# Mutations in a nanobody against a fungal GIT1 C-terminal domain-containing protein

The target is the ARF GTPase-activating protein GIT1 C-terminal domain-containing protein from Agaricomycetes incertae sedis.

Target sequence: MTNGSKSDSSATSEGPDEAWAELKAQTEAIVYAIQSVLSGVRSPTPSPTLNENLTQIMTIVSSIVAVCKDNFPPGAQTQGEEILCELGEHANKLSEVQAQTEVSKEARQVIAKSSFAVANAMKGLIKL

Starting nanobody, numbered sequentially along the chain: EVQLVESGGGLVQPGGSLRLSCTTSTSFSSLLSMGWYRQAPGKQRELVASIGILDKIKYADSMKGRFTISRDNARNTVFLEMNNLTTEDTAVYYCNAEKLGPSGELVDYWGQGTQVTVSS

All structures and binding effects described here are predicted by computation, and none has been measured.

(1) With the nanobody mutations aspartate 55 to glycine in CDR2 and glycine 104 to threonine in CDR3 applied, predicted binding to the target is reduced. In the starting design, Asp55 forms a salt bridge with target Lys123, while Gly104 grazes target Gln109, Ala112 and Lys113. The variant cannot be placed reliably on the target. Either the lost charge or the added bulk could be responsible. The starting design remains the template for further mutation.

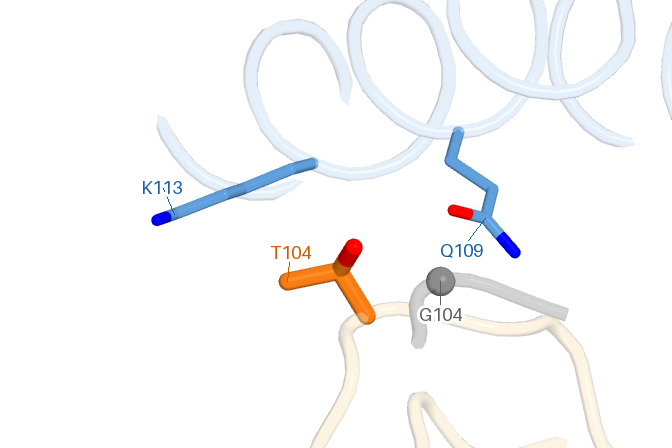
Glycine 104 to threonine near target Gln109 and Lys113, with the old side chain in gray, the new one in orange and target residues in blue. The close-ups each come from a single predicted structure, whose polar contacts are dashed; only those that persist from model to model count as bonds in the text.

(2) With serine 29 to aspartate in CDR1, the modelled association with the target seems to improve. Ser29 only brushes target Phe116 and Asn120, whereas Asp29 forms a salt bridge with target Lys123. That lysine also lies near the nanobody's framework Arg71, so an added carboxylate plausibly helps offset the neighboring positive charges. This variant becomes the template.

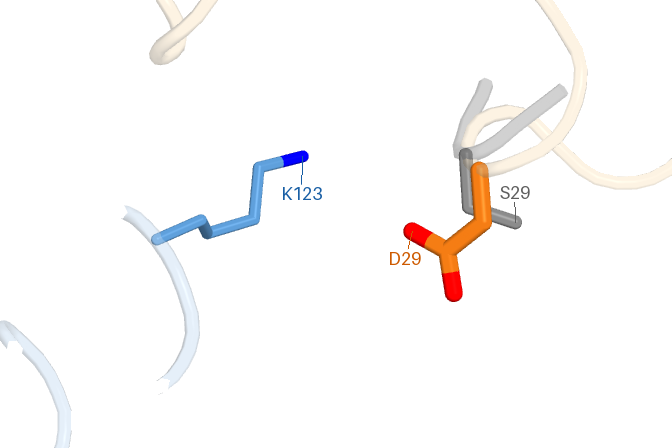
Serine 29 to aspartate, shown with target Lys123.

(3) In silico, the variant combining leucine 32 to isoleucine in CDR1 with lysine 56 to arginine in CDR2 improves greatly on the template's affinity. Leu32 packs against target Phe116, and Ile32 reaches target Leu38 as well. Arg56 keeps the lysine's contact with target Val31 but gives up its salt bridge to target Glu28. Broader nonpolar packing may outweigh the lost ion pair, although neither mutation can be credited alone. Both are carried forward.

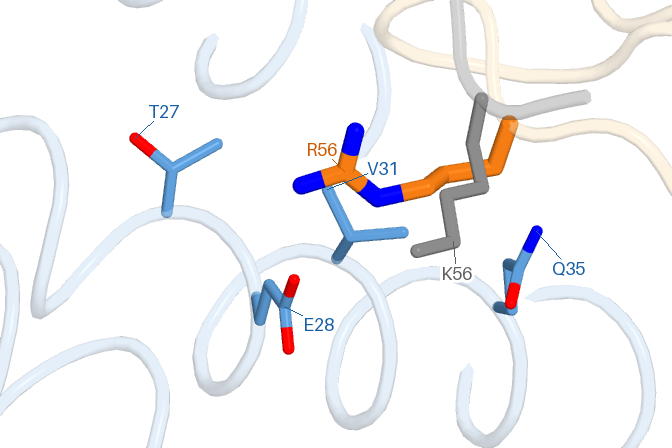
Lysine 56 to arginine, shown with target Thr27, Glu28, Val31 and Gln35.

(4) With aspartate 29 to isoleucine and aspartate 55 to glutamate applied, binding is predicted to be greatly reduced. In the template, Asp29 pairs with target Lys123, which Asp55 now approaches only marginally. No dependable pose emerges for the variant. Isoleucine cannot form a salt bridge, which offers a likely explanation, but the longer acid at position 55 may also contribute. The template is kept.

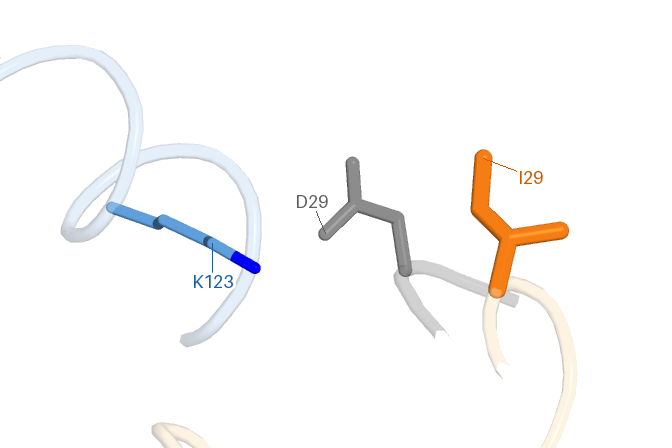
Aspartate 29 to isoleucine, shown with target Lys123.

(5) With serine 103 to threonine in CDR3, the computed association seems to hold. Both side chains make only glancing contact with target Gln109 and Lys113. The additional methyl group apparently finds little to gain or disturb at this edge of the interface, and the template retains serine.

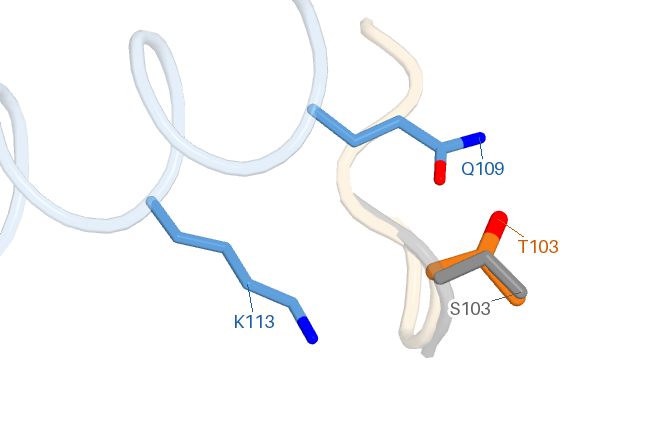
Serine 103 to threonine, shown with target Gln109 and Lys113.

(6) In silico, the affinity of the leucine 106 to glutamate variant declines sharply relative to the template. Leu106, in CDR3, rests against target Leu38 and Arg42. Glu106 stays against the arginine and forms a salt bridge with it, but leaves Leu38. Elsewhere, nanobody Ile32 also loses Leu38, nanobody Asp108 loses its bridge to Arg42, and nanobody Leu54 gains contact with target Thr27. The new ion pair thus appears to replace an existing one at the expense of hydrophobic packing. The mutation is discarded.

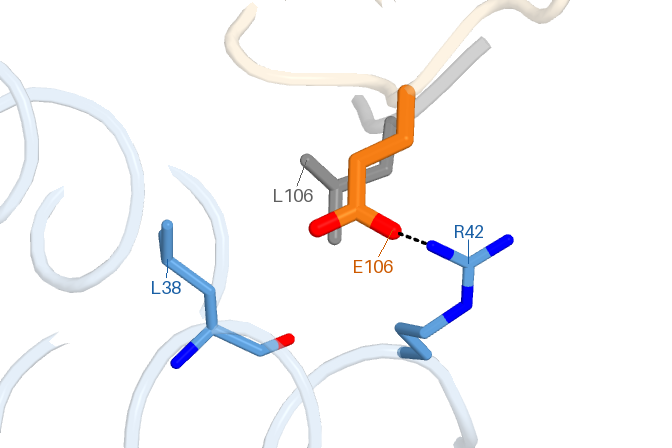
Leucine 106 to glutamate, shown with target Leu38 and Arg42.

(7) With isoleucine 32 to tryptophan applied, expected binding is much weaker. Ile32 fits against target Leu38 and Phe116, while the tryptophan variant has no well-defined placement. An indole ring is largely nonpolar but much bigger than isoleucine, and it probably overfills the available space. Ile32 stays in the template.

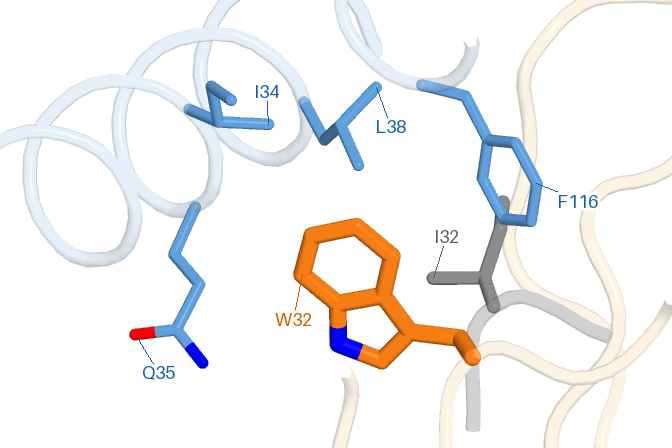
Isoleucine 32 to tryptophan, shown with target Ile34, Gln35, Leu38 and Phe116.

(8) With isoleucine 32 to tryptophan and leucine 106 to glutamate together, the modelled association seems to deteriorate severely. The original residues both lie against target Leu38, with Ile32 also meeting target Phe116 and Leu106 meeting target Arg42. The variant yields no trustworthy pose. Each mutation is unfavorable alone, and there is no sign that either compensates for the other. The template is unchanged.

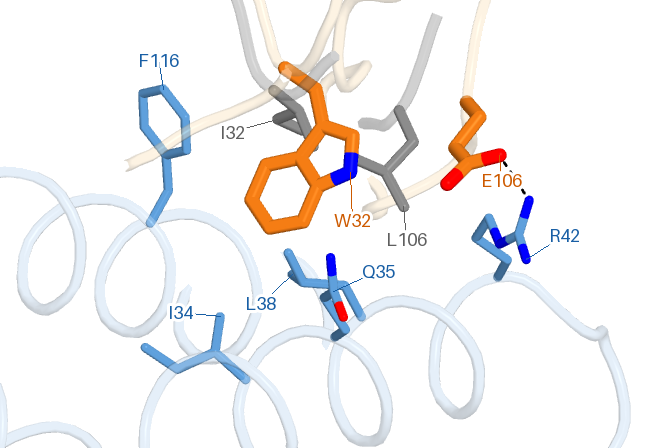
Isoleucine 32 to tryptophan and leucine 106 to glutamate, shown with target Ile34, Gln35, Leu38, Arg42 and Phe116.

(9) In silico, the variant carrying isoleucine 32 to leucine and, in CDR3, leucine 100 to isoleucine falls far below the template in affinity. Leu32 here touches both target Leu38 and Phe116, so reaching Leu38 is not unique to isoleucine. Leu100 lies across target Ala112, Lys113 and Phe116, and Ile100 keeps all but Lys113. So modest a change in contacts hardly explains the size of the decline. The branch point of these isomeric side chains may matter for close fit, but the effects of the two mutations cannot be separated. Neither is adopted.

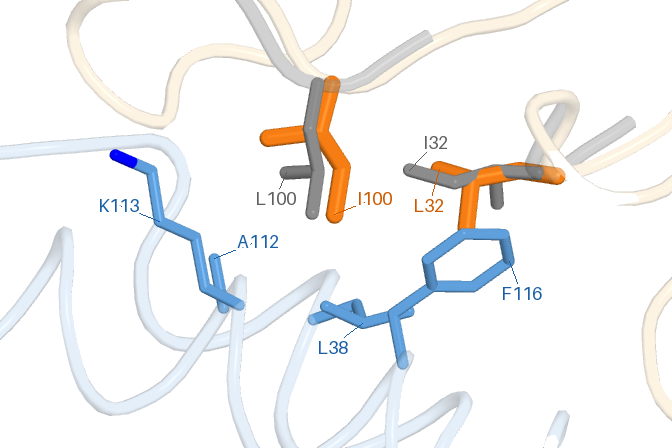
Leucine 100 to isoleucine and isoleucine 32 to leucine, shown with target Leu38, Ala112, Lys113 and Phe116.

(10) With arginine 56 to proline applied, predicted binding is reduced. Pro56 preserves the arginine's contact with target Val31 and adds target Gln35, but nearby nanobody Ile53 loses its packing against target Ile34 and Gln35. Proline restricts the backbone and may shift CDR2 enough to unseat that isoleucine. The template keeps Arg56.

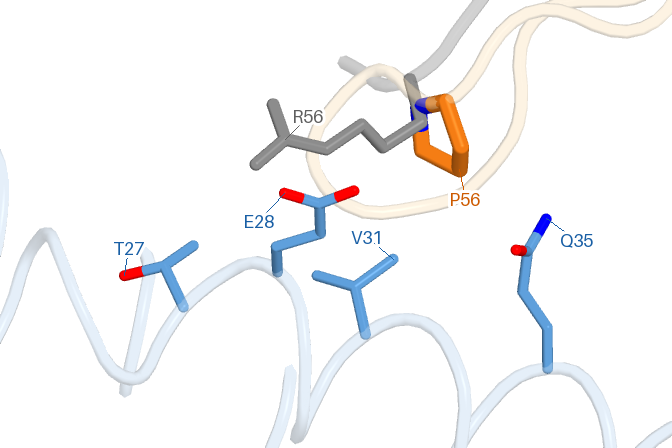
Arginine 56 to proline, shown with target Thr27, Glu28, Val31 and Gln35.

(11) With glutamate 105 to aspartate and leucine 106 to isoleucine, both in CDR3, the computed association seems to improve. Glu105 only skims target Gln109, whereas the shorter Asp105 forms a hydrogen bond with it. Ile106 maintains the leucine's packing against target Leu38 and Arg42. The gain could come from the new bond, from a closer nonpolar fit, or from both. This variant becomes the template.

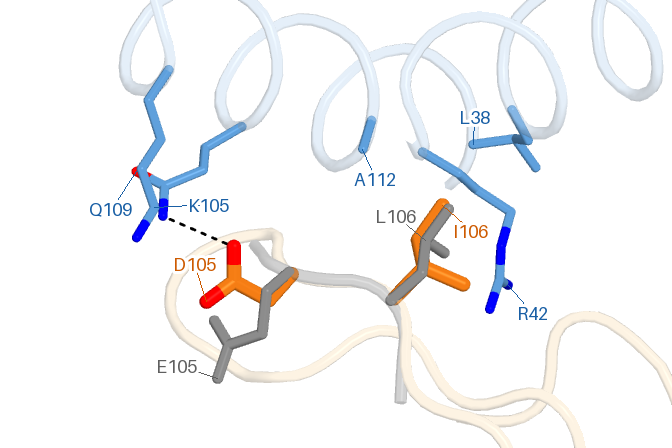
Leucine 106 to isoleucine and glutamate 105 to aspartate, shown with target Leu38, Arg42, Lys105, Gln109 and Ala112.

(12) In silico, the affinity of the variant with isoleucine 53 to leucine in CDR2 and serine 103 to arginine in CDR3 is on par with the template. Ile53 spans target Val31, Ile34, Gln35, Leu38, Phe116 and Ala119. Leu53 loses Val31 and Leu38 but retains the rest. Arg103, like serine, has only slight contact with target Gln109 and Lys113. The remaining nonpolar packing may be sufficient, though opposing effects of the mutations cannot be excluded. The template stays as it is.

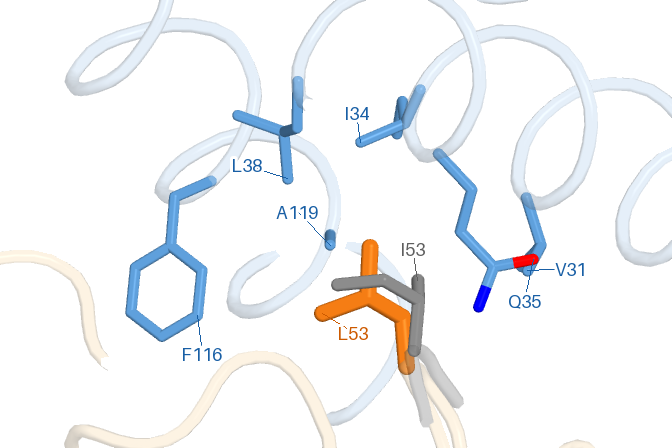
Isoleucine 53 to leucine, shown with target Val31, Ile34, Gln35, Leu38, Phe116 and Ala119.

(13) With proline 102 to arginine and aspartate 108 to asparagine applied in CDR3, binding is expected to be reduced. Pro102 lies at the fringe of target Lys113, and Arg102 makes a backbone hydrogen bond to that residue. Asp108 forms a salt bridge with target Arg42, whereas neutral Asn108 has no persistent target contact. The lost ion pair plausibly costs more than the new bond returns, although removing proline may also loosen the loop. Both mutations are set aside.

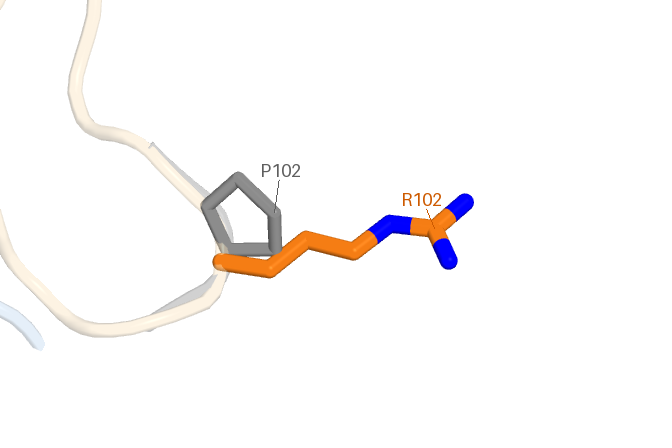
Proline 102 to arginine, with no target residue close enough to be drawn.

(14) With isoleucine 32 to aspartate, the modelled association seems to deteriorate sharply. A short, charged side chain replaces the one that packs against target Leu38 and Phe116, and the complex no longer has a reliable pose. Burying a carboxylate against these nonpolar residues would strip it of water without supplying a partner. Together with the tryptophan result, this suggests that both size and polarity matter here. The template retains Ile32.

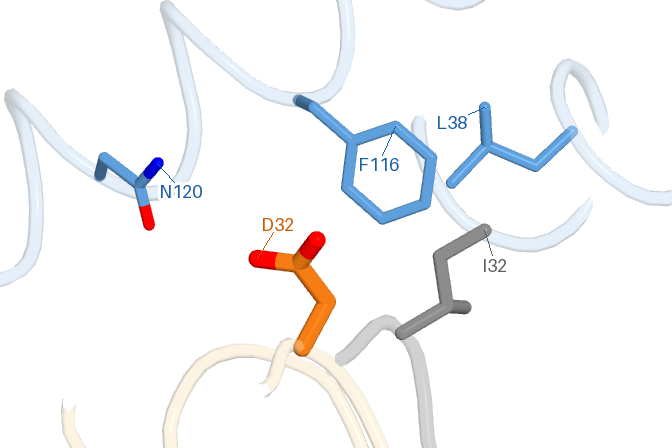
Isoleucine 32 to aspartate, shown with target Leu38, Phe116 and Asn120.

(15) In silico, the affinity of the isoleucine 106 to glutamate variant declines steeply relative to the template. Glu106 remains against target Arg42 and forms a salt bridge with it, but loses the isoleucine's contact with target Leu38. Nanobody Pro102 gains a backbone hydrogen bond to target Lys113. Unlike in variant 6, the Asp108 salt bridge survives, so the loss of nonpolar packing on Leu38 is the likelier common cause. The mutation is not kept.

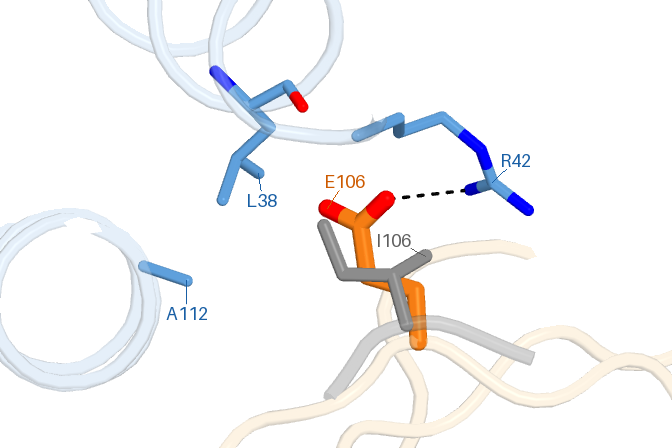
Isoleucine 106 to glutamate, shown with target Leu38, Arg42 and Ala112.

The best design overall is variant 11, which carries serine 29 to aspartate, leucine 32 to isoleucine, lysine 56 to arginine, glutamate 105 to aspartate and leucine 106 to isoleucine. Its predicted binding is far better than that of the starting nanobody, and its interface is modelled with moderate confidence.

Final sequence: EVQLVESGGGLVQPGGSLRLSCTTSTSFDSLISMGWYRQAPGKQRELVASIGILDRIKYADSMKGRFTISRDNARNTVFLEMNNLTTEDTAVYYCNAEKLGPSGDIVDYWGQGTQVTVSS

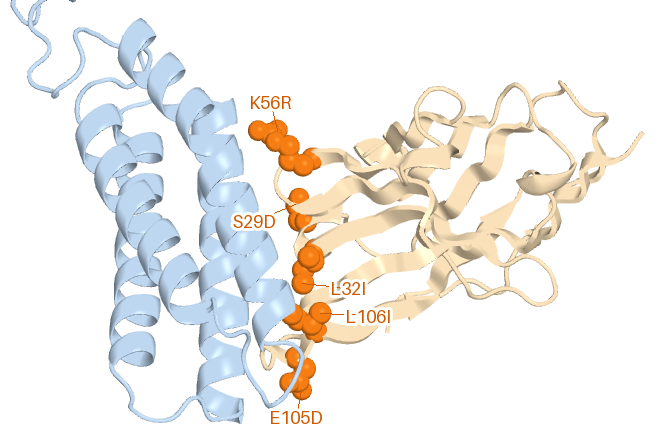
The whole final complex, with the target in pale blue, the nanobody in pale orange and the side chains that differ from the start as orange spheres.

The predictions favor medium-sized aliphatic side chains over the target's helical surface around Leu38 and Phe116. Nanobody Ile32 and Ile53 contact both residues, Leu100 covers Phe116, and Ile106 lies against Leu38 and Arg42. In CDR2, Leu54 meets target Val31, Met122 and Lys123, and Arg56 also rests on Val31.

Around this core, the favored design uses acidic side chains: nanobody Glu98 and Asp108 pair with target Arg42, and Asp105 hydrogen-bonds to target Gln109. Aspartate is also favored at nanobody position 29, although its salt bridge to target Lys123 is not among the final model's main contacts. Position 103 appears tolerant.

The predictions argue against tryptophan or aspartate at nanobody position 32, proline at 56, and glutamate at 106, even though that glutamate gains a salt bridge. They also advise caution in removing the acids at 29, 55 and 108 or making the isomer swaps Leu32 and Ile100, changes seen only in paired mutations.